The target is CopC from Mycolicibacterium, a protein associated with copper resistance. The site considered here is a face of β-strands bearing aromatic, aliphatic and acidic side chains, together with neighbouring loops. The binder is a nanobody of 118 residues, and both chains are numbered sequentially, without an antibody numbering scheme.

The target sequence is: MKPLRWMTAATVMTATAVLTPAIASAHDWVVATTPAENSTGPSPTQVSITYNEAVKNPEIWVIGPDHAEWTTGELKGSGASYSVALRPALIPGEYIVHWHNTSADGDEVHSQWSFTVG

The starting nanobody is: QVQLQESGGGLVQPGGSLRLSCIASGRTSSLKLMGWFRQVPGKERTFVSGIVLIDGYTYYVNSVKGRFTISRDRAKNTVYLQMNSLKPEDTAVYYCAATKLRDEDKYWGQGTQVTVSS

All structures and binding effects described here are computed, and none is measured. Each mutant is built on the best design so far, called the reference, and compared with it. Substitutions are always in the binder.

The first mutant has histidine in place of Ile54 in CDR2 and lysine in place of Arg102 in CDR3. Ile54 rests on the target's Trp61 and His100, while Arg102 forms a salt bridge with Glu69, lies against Thr71 and hydrogen-bonds to the backbone of Ile60 and Gly73. The mutant is predicted to bind less strongly than the reference. His54 keeps the old contacts and adds the target's His110, but Lys102 retains only a main-chain hydrogen bond to Glu69. Losing arginine's branched array of donors is a plausible cause, although the substitutions are not separated.

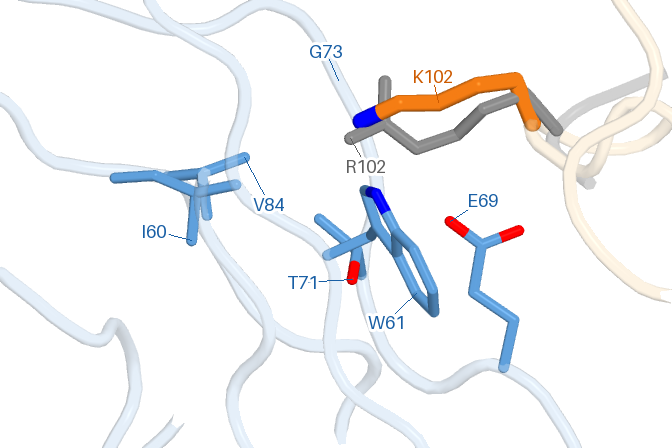
Lysine in place of Arg102 near the target's Ile60, Glu69, Thr71 and Gly73, with the old side chain gray, the new one orange and target residues blue. Here and below, any dashes link polar atoms that lie close in one sampled model; the text counts only contacts that most of the models share.

The next mutant puts phenylalanine in place of Tyr59, a CDR2 residue that lies against the target's Ile63, His67, Ile96 and His98 and hydrogen-bonds to His98. The predicted result is much weaker binding. The mutant cannot be placed reliably on the target. Since only a hydroxyl is removed, the hydrogen bond to His98 appears important.

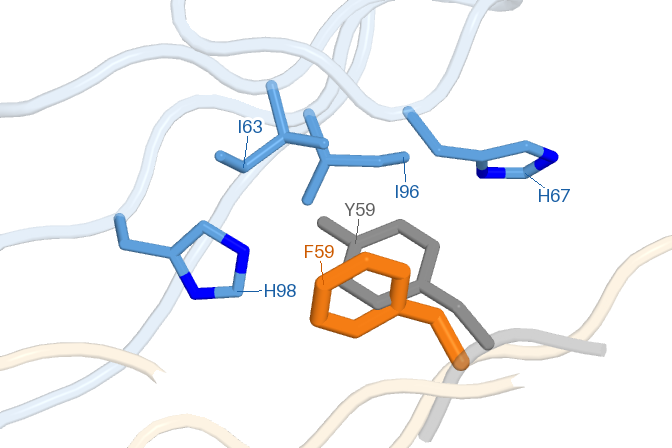
Phenylalanine in place of Tyr59, with the target's Ile63, His67, Ile96 and His98.

Arginine in place of Tyr57 alters the neighbouring CDR2 aromatic, which covers the target's Ile96, His98 and Gln112. The binder ends up binding far worse in the model. No dependable arrangement of the complex emerges, perhaps because a flexible, charged chain cannot stand in for a flat ring on this partly hydrophobic surface.

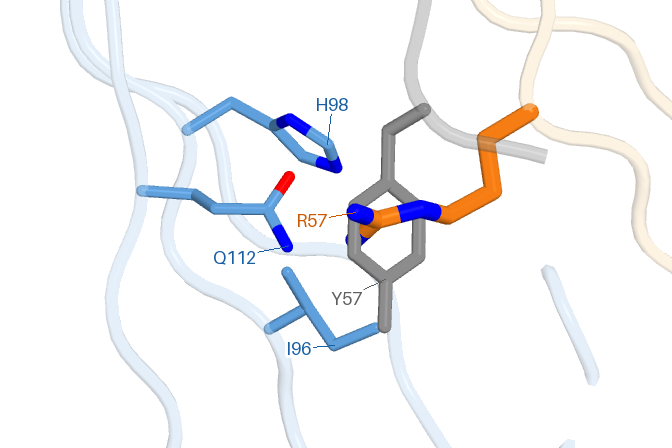
Arginine in place of Tyr57, with the target's Ile96, His98 and Gln112.

Leucine in place of Tyr57 is next combined with histidine in place of Tyr59, changing both rings that meet the target's Ile96 and His98. Predicted affinity stands far below that of the reference. The binding geometry is again uncertain. Both replacements are shorter than tyrosine and may leave the surface poorly covered, but their effects cannot be apportioned.

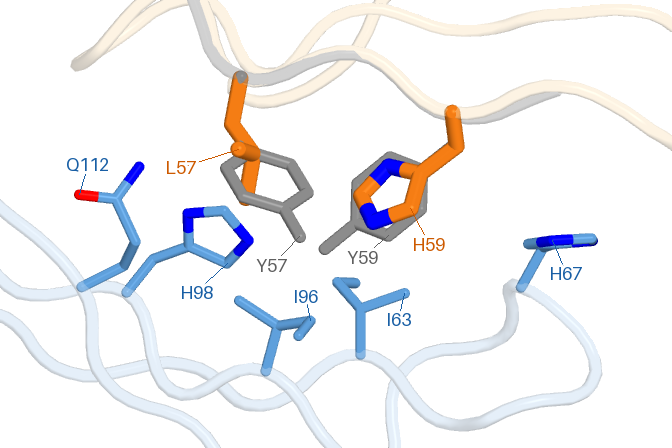
Leucine in place of Tyr57 and histidine in place of Tyr59, laid onto the earlier design's pose beside the target's Ile63, His67, Ile96, His98 and Gln112.

Another mutant carries leucine in place of Ile54, which touches the target's Trp61 and His100, and valine in place of Tyr57, which spans Ile96, His98 and Gln112. It is expected to bind much less strongly. Leu54 trades Trp61 for His110, and Val57 reaches only His98. A new main-chain hydrogen bond from the binder's Tyr60 to the target's His67 apparently does not make up for the lost packing.

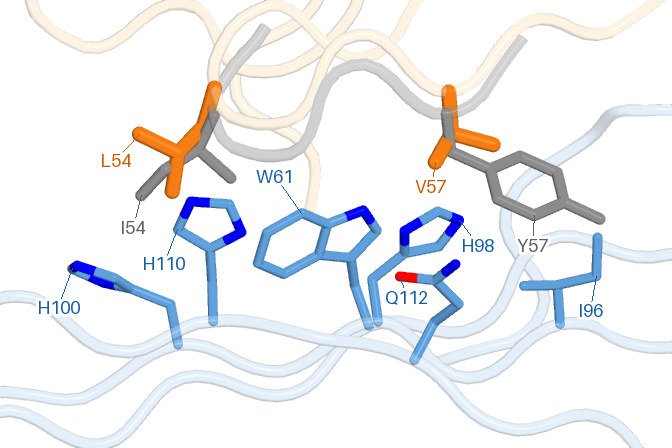
Leucine in place of Ile54 and valine in place of Tyr57, with the target's Trp61, Ile96, His98, His100, His110 and Gln112.

Glycine in place of Arg102 removes the side chain that engages the target's Ile60, Glu69, Thr71 and Gly73. Much worse binding is the prediction. Gly102 only grazes Glu69 and the nanobody shifts on the target, suggesting that arginine helps to fix its orientation.

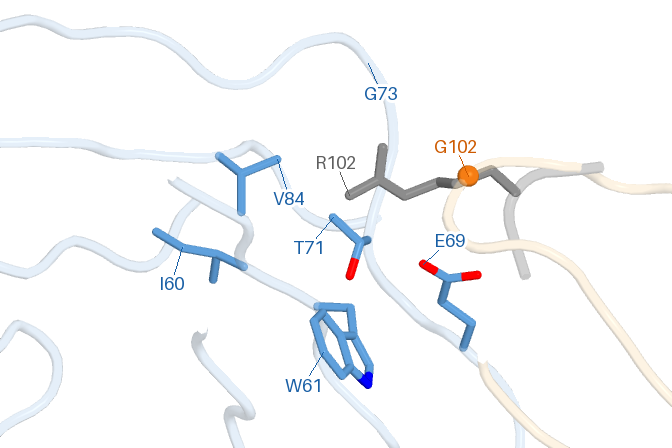
Glycine in place of Arg102, with the target's Ile60, Glu69, Thr71 and Gly73.

Valine in place of Tyr57 returns, now with arginine in place of Tyr59, so both tyrosines over the target's Ile96 and His98 are exchanged. The modelled binder ends up binding far worse. Val57 touches only His98, while Arg59 turns to the target's Pro65 and the backbone of Glu94. The binder's Leu33 and Met34 gain contacts with Ile63 and His67 respectively, but its Asp55 leaves His110. These scattered gains seem a poor substitute for the rings.

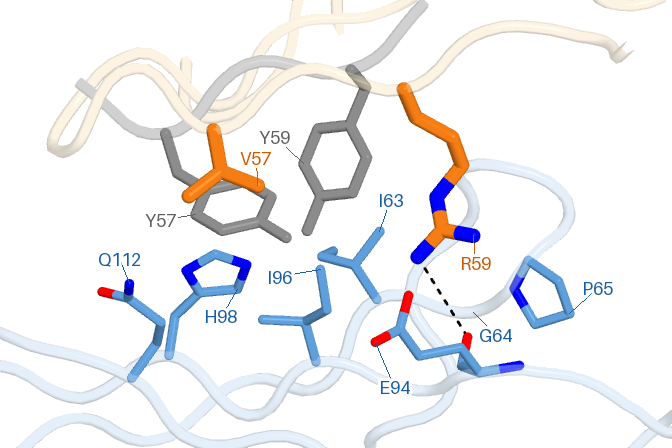
Valine in place of Tyr57 and arginine in place of Tyr59, with the target's Ile63, Pro65, Glu94, Ile96, His98 and Gln112.

Valine in place of Arg102 sets a short hydrophobic group where arginine both packs and makes polar bonds, around the target's Glu69 and Thr71. Computed affinity falls far below the reference. Val102 preserves the packing and the main-chain bond to Glu69, and the binder's Val52 gains Trp61. The salt bridge and the bonds to Ile60 and Gly73 disappear, however, so packing alone appears insufficient here.

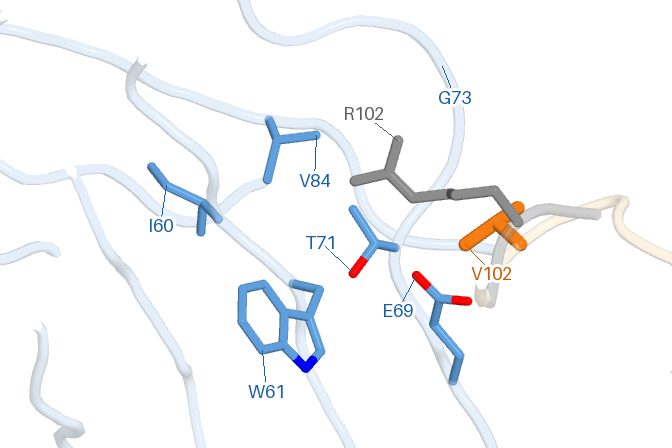
Valine in place of Arg102, with the target's Ile60, Trp61, Glu69, Thr71 and Gly73.

Serine in place of Asp55 changes a CDR2 residue that hydrogen-bonds to the target's His98 and touches His110. This mutant is predicted to bind more strongly, and it becomes the reference. Ser55 keeps only the His110 contact, and the binder's Ile54 loses Trp61, so the contacts do not explain the gain. A small, neutral side chain may cost less to desolvate than a carboxylate.

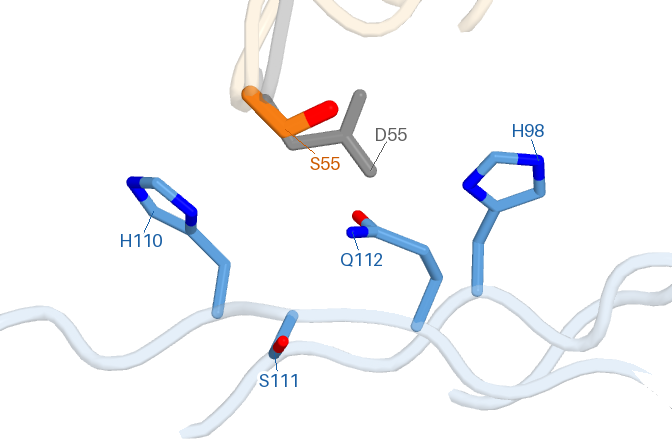
Serine in place of Asp55, with the target's His98, His110 and Gln112.

On this background, proline in place of Arg102 replaces a residue that still bonds to the target's Ile60 and Glu69 and rests on Thr71. Binding is expected to be much worse. Pro102 merely brushes Glu69 and Thr71, consistent with its having neither side-chain donors nor a backbone NH.

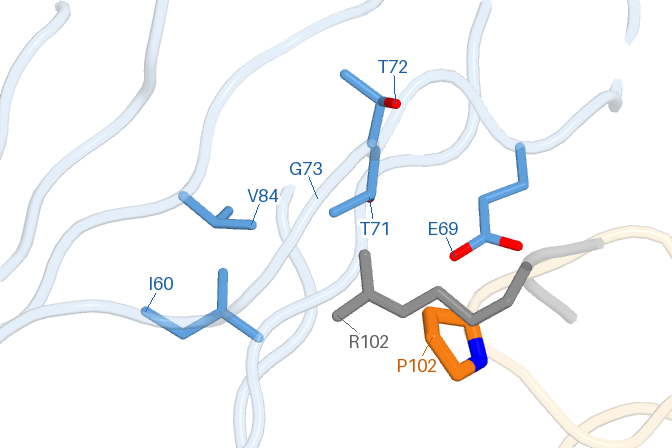
Proline in place of Arg102, with the target's Ile60, Glu69, Thr71 and Gly73.

Arginine in place of Leu101, a CDR3 residue lying on the target's Trp61 and Glu69, is paired with lysine in place of Arg102, which contacts Ile60, Glu69 and Thr71. The binder ends up binding worse in the prediction. Arg101 lies against Glu59, Lys102 has no persistent partner, and the binder's Lys32 switches its salt bridge from Glu59 to Glu69. Positive charge alone does not seem to reproduce the original fit.

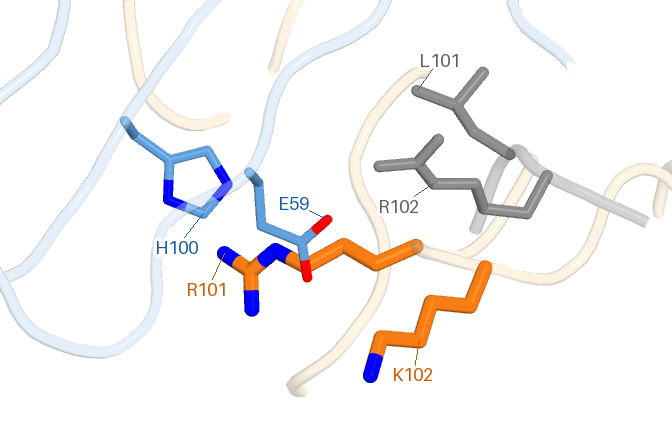
Arginine in place of Leu101 and lysine in place of Arg102 near the target's Glu59 and His100, with the old binder laid onto the new pose.

Valine in place of Ser55, which touches the target's His110, comes with leucine in place of Asp105, a CDR3 residue without a steady contact. Expected affinity stands far below that of the reference. Val55 stays on His110 and Leu105 finds no partner, while the binder's Ile54 loses a contact it had with His110. These modest changes do not account for the size of the drop.

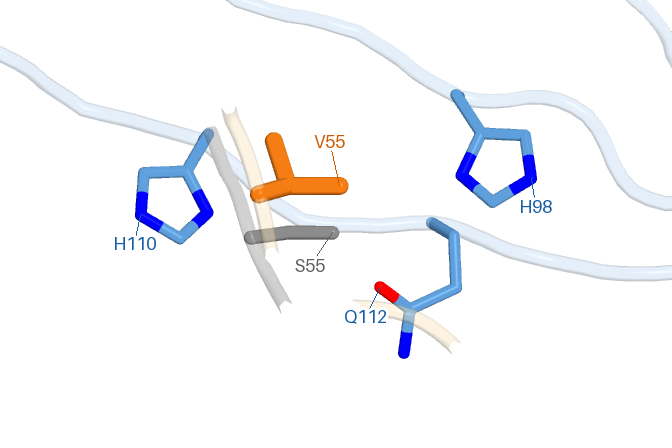
Valine in place of Ser55, with the target's His98, His110 and Gln112.

Valine in place of Ser55, beside the target's His110, is then paired with lysine in place of Thr99, another CDR3 residue with no regular contact. The mutant is predicted to bind much less strongly. Lys99 pairs with the target's Glu69, and Arg102 gains Glu59 and Thr72. Meanwhile the binder's Lys32 loses Glu59, Ile54 loses His110 and Tyr57 loses Ile96. Valine is common to this mutant and the preceding one and may disturb CDR2, though it is not tested alone.

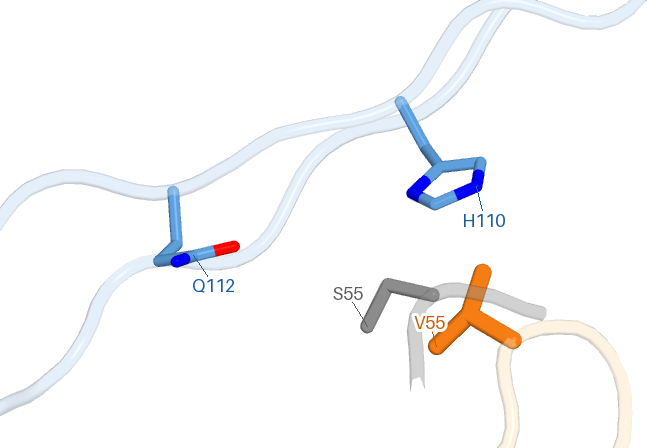
Valine in place of Ser55, with the target's His110 and Gln112.

Arginine in place of Lys32 modifies a CDR1 residue that forms a salt bridge with the target's Glu59 and now also touches Trp61. Better binding is predicted, and the mutant becomes the reference, retaining Ser55. Arg32 keeps the salt bridge. The binder's Ile54 moves from His110 to Glu108, Leu101 moves from Glu69 to Glu59, and framework Arg74 forms a salt bridge with Glu108. The benefit may come from this resettling against the target's acidic residues.

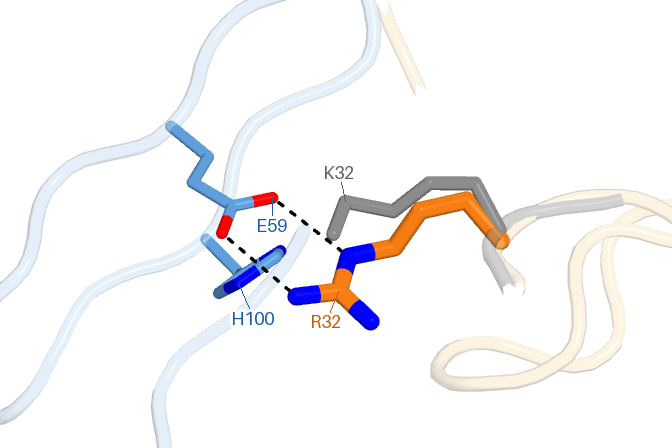
Arginine in place of Lys32 near the target's Glu59 and His100, with the old binder laid onto the new pose.

The following mutant has valine in place of Leu33, a CDR1 residue that just reaches the target's Ile63, and asparagine in place of Ser55, against His110. The modelled binder ends up binding far worse. Its position on the target is unresolved, so contacts offer no explanation and neither substitution can be singled out.

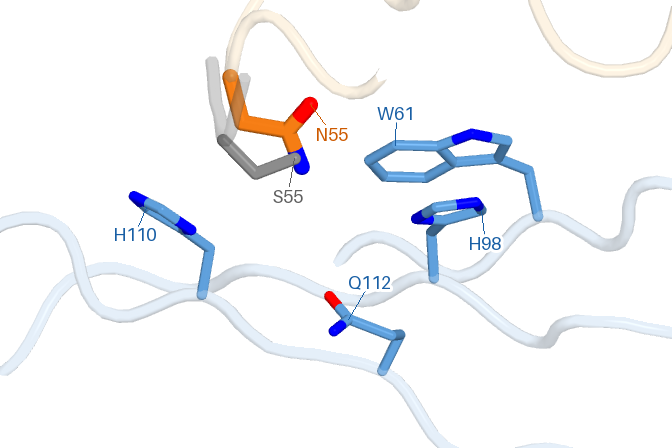
Asparagine in place of Ser55, with the target's Trp61, His98, His110 and Gln112.

Leucine in place of Glu104 changes a CDR3 residue that has no lasting contact with the target. Predicted affinity is about level with the reference, which is kept. Leu104 lies against the target's Arg87, a contact that seems to add little.

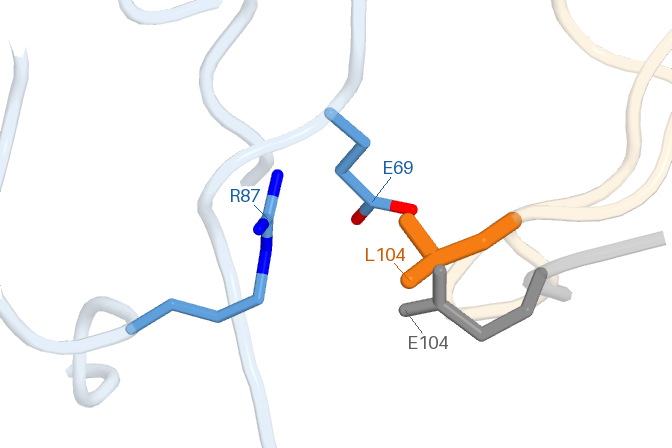
Leucine in place of Glu104, with the target's Glu69 and Arg87.

Tyrosine in place of Leu33, which scarcely meets the target's Ile63, is combined with threonine in place of Val52, a CDR2 residue resting on Trp61 and His98. This mutant is predicted to bind more strongly and becomes the reference. Tyr33 lies against Trp61, Ile63 and His67 and hydrogen-bonds to His67, while Thr52 keeps valine's contacts. The binder's Arg102 moves its salt bridge from Glu69 to Glu59 and bonds to Thr71, and Glu104 meets Arg87; Arg32 gives up Glu59, and Ile54 leaves Glu108. The larger ring plausibly fills underused space, but the gain belongs to the pair.

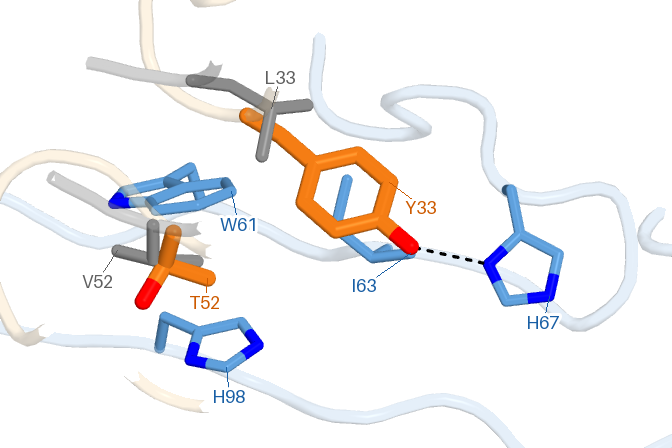
Tyrosine in place of Leu33 and threonine in place of Val52, with the target's Trp61, Ile63, His67 and His98.

Isoleucine in place of Ser55 enlarges the side chain touching the target's His110. The computed outcome is worse binding. Ile55 reaches Trp61 as well as His110, but the binder's Tyr33 and Thr52 both lose Trp61, suggesting that the added bulk displaces more useful packing.

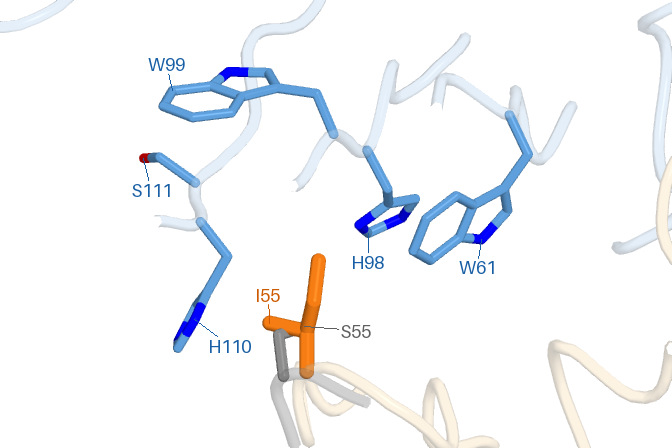
Isoleucine in place of Ser55, with the target's Trp61, His98 and His110.

The best design overall therefore carries arginine in place of Lys32, tyrosine in place of Leu33, threonine in place of Val52 and serine in place of Asp55. It is predicted to bind far better than the starting nanobody, and its interface is modelled with confidence.

Its sequence is: QVQLQESGGGLVQPGGSLRLSCIASGRTSSLRYMGWFRQVPGKERTFVSGITLISGYTYYVNSVKGRFTISRDRAKNTVYLQMNSLKPEDTAVYYCAATKLRDEDKYWGQGTQVTVSS

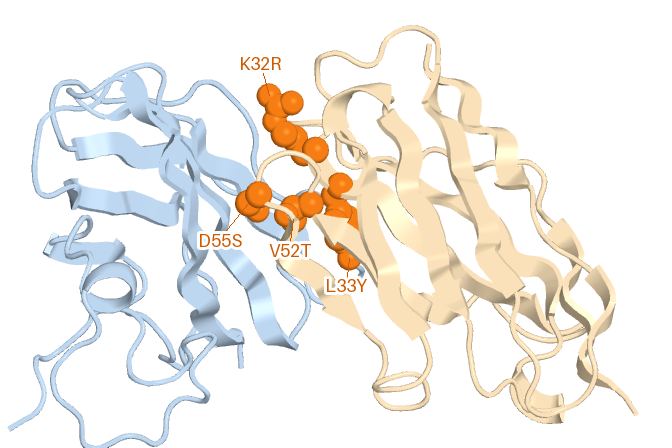
The whole final complex, with the target pale blue, the binder pale orange and the side chains that differ from the start as orange spheres.

The predictions favor a binder that covers the target's Trp61, Ile63, His67, Ile96 and His98 with aromatic rings able to hydrogen-bond. Tyrosine is preferred at binder positions 57 and 59, with the hydroxyl at 59 apparently essential, and Tyr33 with Thr52 extends this patch. Position 102 calls for arginine, which can bond to the backbone of the target's Ile60 and Gly73 while pairing with a nearby glutamate. Arginine is also favored over lysine at 32, and small, neutral serine suits position 55 beside the target's His110. At the rim, the binder's Arg74 and Glu104 complement the target's Glu108 and Arg87, although leucine serves about as well at 104. The predictions argue against replacing either CDR2 tyrosine, shortening Arg102, placing branched hydrophobic bulk at 55, or accepting new contacts at the expense of the central packing.